# Fitting an antibody to the charged strands of LptC

A protein surface made of beta strands can set a binder several chemical problems at once. At this site on LptC, the periplasmic protein of the lipopolysaccharide export ABC transporter, here from a Gemmatimonadota bacterium, acidic side chains lay among arginines and hydrophobic residues. A binder had to match charges of both signs while finding room for its own loops.

The target sequence, which may be one domain of the protein, was: MLWFGAMRPWAPGIAAALVAVVSACGEVAEAPTVDDDFMSVDYIIMEGMENVMTKEGVRSGLVISDSSYIYEDSSTAQLFGVRMTLYTDPGGVTRSRLTADRGWLNERTDELTAIGNVILEIPADGRRIETPELHYDPVRDEISSDSSTIQILDGSRTRATCGFRSDLQFRNFNLCGPVGDIPSRGPGG

The starting binder was an antibody Fv with a heavy and a light chain: VH: EVQLQQSGPDLVKPGASVKISCKTSGYTSTNPYIHWVKQSHGKSLEWIGGINTDNGKTSYNQKFKDKATMTVDKSSSTGYMELRSLTSEDSAVYYCTRNRDGTALLDHLEYWGQGTLVTVSS VL: DIQMTQTTSSLSASLGDRVTITCSASQGVGEMLNWYQQKPDGTVKLLIYYVDELQSGVPSRFSGSGSGTDYSLTISNLEPEDIATYYCQQGLRAPVTFGGGTKLEIK

Residues are numbered sequentially along each chain, without an antibody numbering scheme. Nothing was measured in the laboratory, so all structures and effects on binding are computed predictions. Each variant carried a single change and was compared with the reference, the best design up to that point.

## The heavy chain's CDR-H3 loop

Heavy p.Thr103Arg was predicted to strengthen binding. The threonine had packed against target Asp101 and hydrogen bonded to both its side chain and its backbone. Arginine replaced those hydrogen bonds with a salt bridge and extended the packing to target Ala100 and Asn117. The pose shifted, bringing heavy Thr30 against target Ile119. A long, positive side chain probably suited this spot because it could pair with the acid while resting its stem on the neighbouring residues. This variant became the reference.

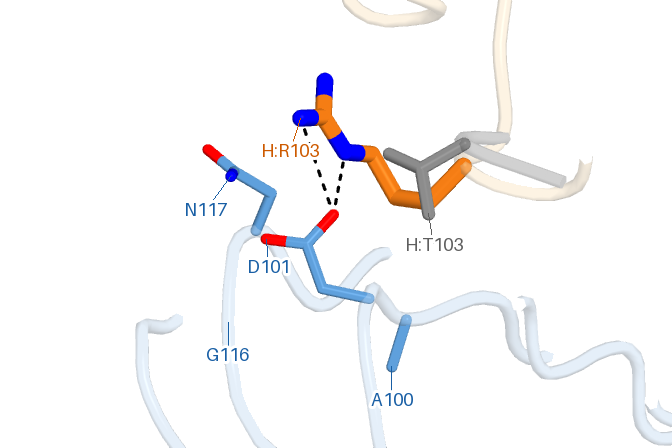
Heavy p.Thr103Arg near target Ala100, Asp101, Gly116 and Asn117, with the old side chain in gray, the new one in orange and target residues in blue. Each close-up shows one of several predicted models, with close polar atoms joined by dashes; the text counts only contacts that most of the models share.

Three positions earlier, heavy p.Arg100Leu ranked far lower. The arginine had made no lasting contact with the target, yet with leucine the complex could not be modelled with confidence. The contacts did not account for this, although the arginine may have helped to shape the loop. Arg100 stayed.

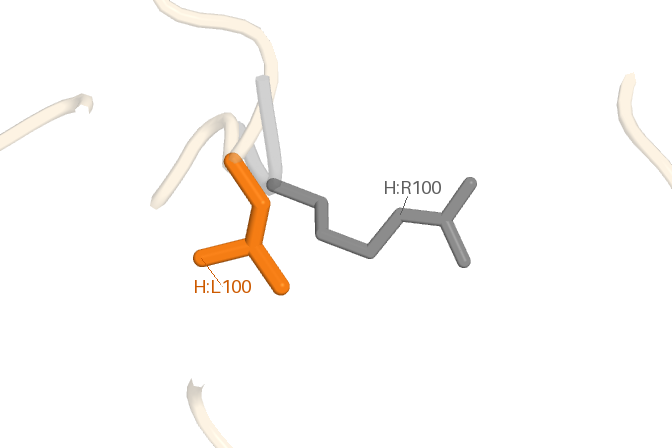
Heavy p.Arg100Leu overlaid on the reference pose, with no target residue close enough to be drawn.

## The acidic edge of CDR-L2

Light p.Asp52Gly was expected to give a weaker binder. The aspartate had formed a salt bridge with target Arg95, next to the one between light Glu53 and target Arg97. Glycine, with no side chain to offer, made no consistent contact, and the antibody adopted a different pose. The charge pair had probably helped to orient the light chain, and the aspartate was retained.

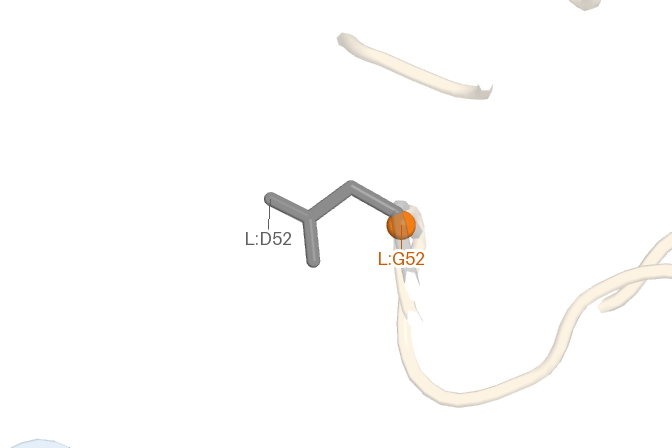
Light p.Asp52Gly, with the old binder overlaid on the new pose and no target residue near enough to appear.

## Where CDR-H3 met target Asp66 and Arg83

Heavy p.Ala104Met was predicted to be highly damaging. Alanine had rested against target Gly81 and Arg83, and methionine reached Asp66 and Val82 as well. However, the pose moved, and although light Tyr50 gained packing against target Arg83, heavy Leu106 lost its backbone hydrogen bond to that residue. The extra bulk seemed to have pushed the loop out of position, a cost that the wider contact could not repay. The change was dropped.

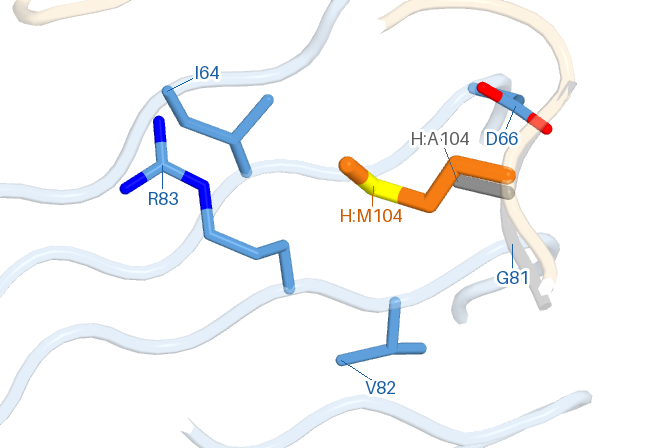
Heavy p.Ala104Met among target Ile64, Asp66, Gly81, Val82 and Arg83.

Next door, heavy p.Leu105Ser ranked lower and was also set aside. Both residues made the same backbone hydrogen bond to target Asp66. Elsewhere, heavy Arg100 gained a salt bridge with target Glu121, while heavy Thr30 lost its packing on target Ile119. These exchanges offered no clear explanation, but leucine may have supported the loop in a way that a small polar residue could not.

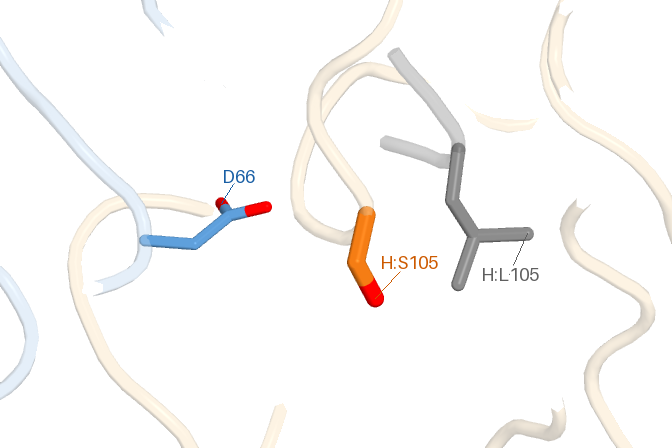
Heavy p.Leu105Ser beside target Asp66.

## CDR-L1 and the hydrophobic patch

Light p.Gly30Tyr was predicted to be advantageous. Glycine had only grazed target Glu50, whereas tyrosine packed against Glu50, Val52, Leu62 and Ile64. Its broad ring plausibly covered nonpolar surface that glycine had left open.

The pose adjusted, and light Arg93 gained a salt bridge with target Glu50. In exchange, heavy Thr30 left target Ile119, light Glu31 stopped packing on target Leu62, and light Glu53 lost a salt bridge with target Arg95. The new contacts apparently outweighed these losses. The variant, carrying both heavy Arg103 and light Tyr30, became the reference.

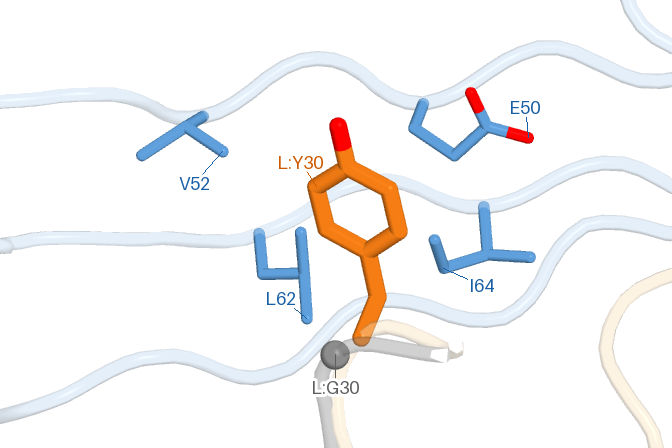
Light p.Gly30Tyr with target Glu50, Val52, Leu62 and Ile64.

## The backbone contacts of CDR-H3

Heavy p.Leu106Tyr was predicted to weaken binding. Like leucine, tyrosine packed on target Asp66 and made backbone hydrogen bonds to Asp66 and Arg83. Heavy Asp107 even gained a salt bridge with target Arg83. Nothing in these contacts explained the decline, though the ring had found no new partner to pack against. Leucine was kept.

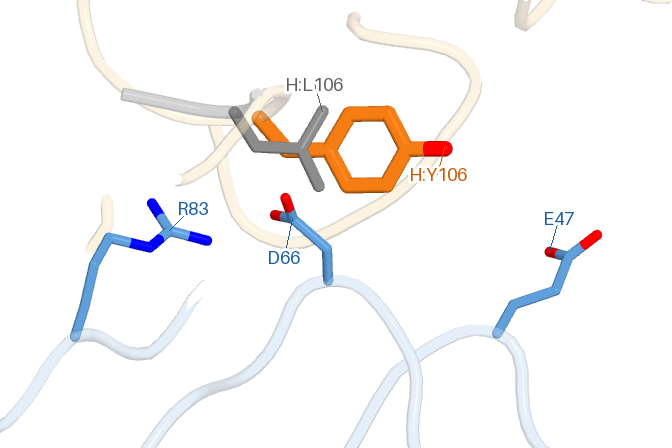
Heavy p.Leu106Tyr near target Glu47, Asp66 and Arg83.

Heavy p.Ala104Thr ranked below the reference and was not adopted. Threonine touched the same target residues as alanine, Gly81 and Arg83, but the pose shifted. Light Leu92 gained a backbone hydrogen bond to target Arg83, while heavy Leu105 lost its own to target Asp66. Both methionine and threonine had thus cost a nearby residue a backbone hydrogen bond, suggesting that position 104 had little room for anything larger than a methyl group.

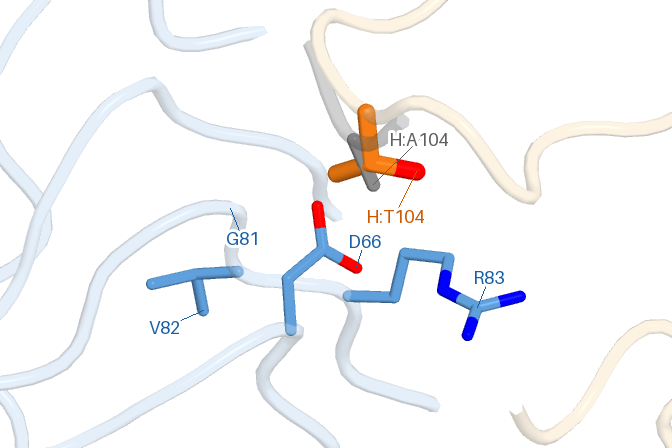
Heavy p.Ala104Thr beside target Asp66, Gly81, Val82 and Arg83.

Heavy p.Leu106Phe was expected to make a weaker binder. Phenylalanine preserved leucine's packing on target Asp66 and its backbone hydrogen bonds to Asp66 and Arg83, and light Leu92 gained a backbone hydrogen bond to target Arg83. Again the contacts left the result unexplained. Since both aromatic residues fell short, the tyrosine's hydroxyl was unlikely to be the whole problem, and a flat, rigid ring may simply have fitted less well. The reference stood.

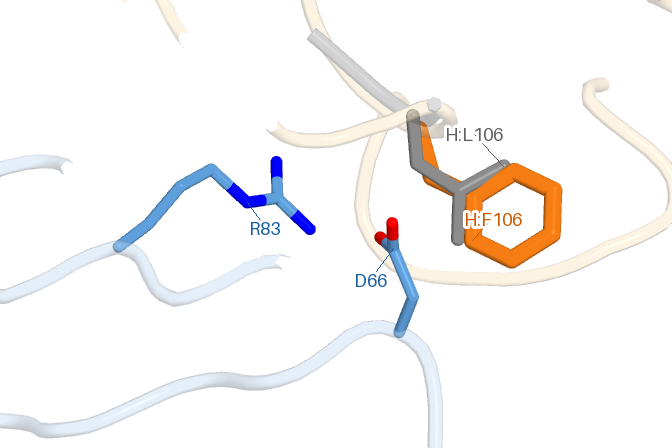
Heavy p.Leu106Phe with target Asp66 and Arg83.

## CDR-H3 between target Glu121 and Arg128

Heavy p.Asp101Ser was predicted to be very harmful. The antibody's aspartate had occupied a mixed environment, close to the like charge of target Glu121 but in a salt bridge with target Arg128. Serine removed repulsion and attraction together, and no reliable pose emerged. The salt bridge may have been worth more than the nearby acid cost, and the aspartate remained.

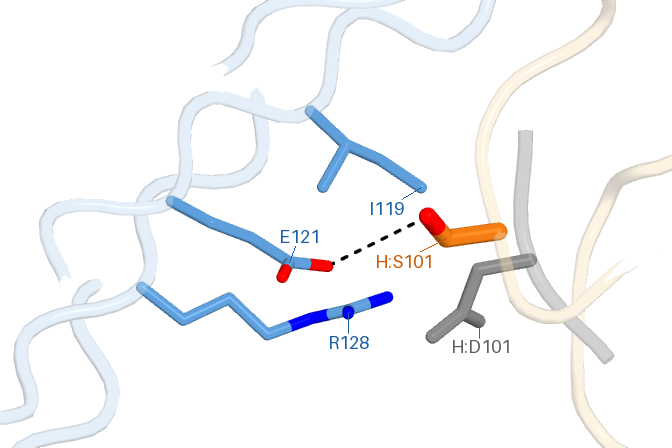
Heavy p.Asp101Ser near target Ile119, Glu121 and Arg128.

## CDR-L3 beside target Glu50 and Ile64

Light p.Leu92Pro ranked far lower and was discarded. Leucine had packed on target Glu50 and Ile64, sharing that surface with light Tyr30. With proline, the antibody's placement became uncertain. Proline has less reach, restricts the backbone and lacks an amide hydrogen, so it may have disturbed both the packing and the neighbouring light Gly91, whose backbone had hydrogen bonded to target Arg83.

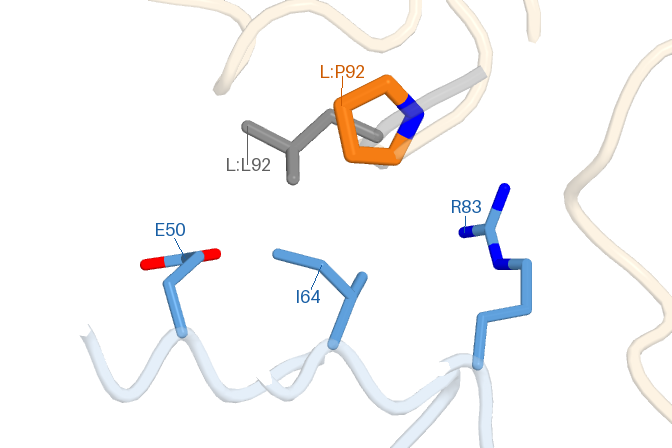
Light p.Leu92Pro overlaid on the reference pose, with target Glu50, Ile64 and Arg83.

## Heavy positions 101 to 103

Heavy p.Arg103Ser was predicted to weaken binding sharply. Arginine had supplied a salt bridge to target Asp101 and packing across Ala100, Asp101 and Asn117, while the serine variant gave no dependable pose. Both serine and the original threonine had now ranked below arginine, which suggested that a short hydroxyl side chain could not replace its charge and reach. Arg103 was kept.

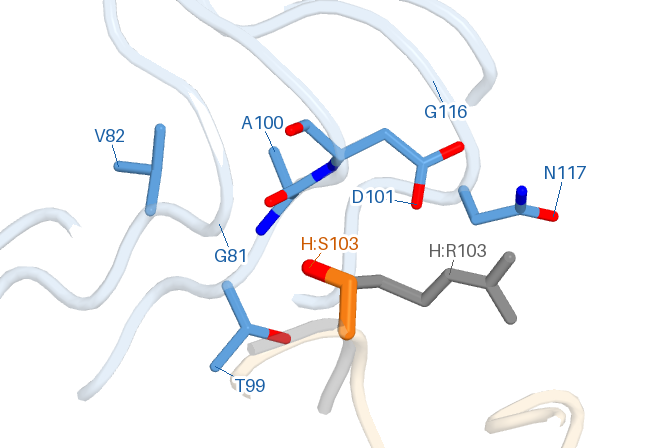
Heavy p.Arg103Ser overlaid on the reference pose, with target residues including Thr99, Ala100, Asp101 and Asn117.

Heavy p.Asp101Asn was expected to be a much weaker binder. Asparagine is close to aspartate in size and can still hydrogen bond, but it cannot form the salt bridge with target Arg128. As with serine, the complex had no convincing pose. Together, these variants pointed to the negative charge as the important feature despite nearby target Glu121, and the aspartate stayed.

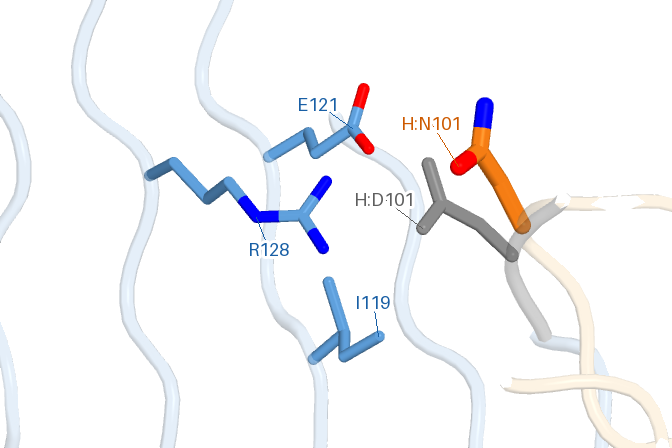
Heavy p.Asp101Asn alongside target Ile119, Glu121 and Arg128.

Heavy p.Gly102Leu ranked far below the reference. Glycine had lain only lightly against target Thr99 and Ile119. Leucine packed on Thr99, but the adjacent heavy Arg103 lost its packing on target Ala100 and Asp101. Glycine's small size or backbone freedom had probably allowed the arginine to settle into place, and the change was not carried forward.

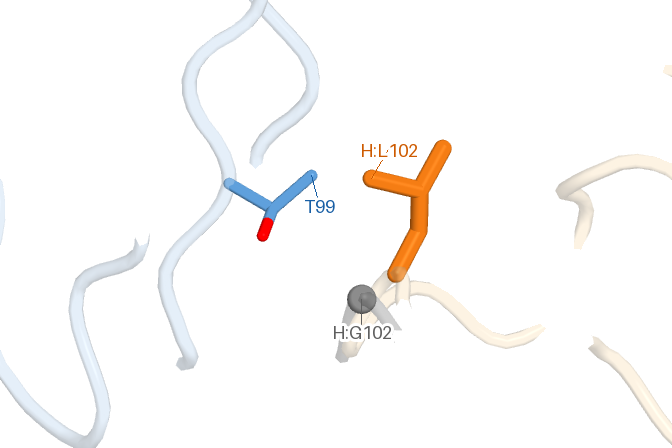
Heavy p.Gly102Leu next to target Thr99.

## What this surface asked of a binder

The best design overall combined heavy p.Thr103Arg and light p.Gly30Tyr. It ranked far higher than the starting antibody, and its interface was predicted with confidence.

Its sequence was: VH: EVQLQQSGPDLVKPGASVKISCKTSGYTSTNPYIHWVKQSHGKSLEWIGGINTDNGKTSYNQKFKDKATMTVDKSSSTGYMELRSLTSEDSAVYYCTRNRDGRALLDHLEYWGQGTLVTVSS VL: DIQMTQTTSSLSASLGDRVTITCSASQGVYEMLNWYQQKPDGTVKLLIYYVDELQSGVPSRFSGSGSGTDYSLTISNLEPEDIATYYCQQGLRAPVTFGGGTKLEIK

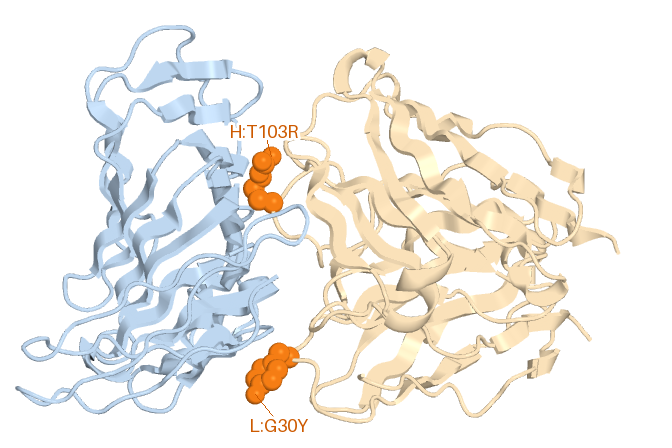
The final complex, with the target in pale blue, the binder in pale orange and the side chains that differ from the start as orange spheres.

The predictions favored charges matched to individual partners. In the heavy chain, that meant a long, basic residue at 103 for target Asp101 and an acid at 101 for target Arg128. In the light chain, it meant keeping Asp52 opposite target Arg95. Light Glu31, Glu53 and Arg93 also paired with target Arg59, Arg97 and Glu50, respectively, although those positions were never varied.

Added bulk was favored at light 30, where an aromatic ring covered target Val52, Leu62 and Ile64, with light Leu92 packing alongside. In CDR-H3, the predictions preferred glycine at 102, alanine at 104 and leucines at 105 and 106, whose backbone engaged target Asp66 and, at 106, Arg83. They also favored keeping heavy Arg100, despite its lack of a steady contact.

The changes they argued against were neutralizing the tested charges, enlarging heavy 102 or 104, and placing serine at heavy 105, a ring at heavy 106 or proline at light 92. On this surface, an extra contact was no guarantee of a better predicted binder, especially when it came at the expense of the neighbouring residues in CDR-H3.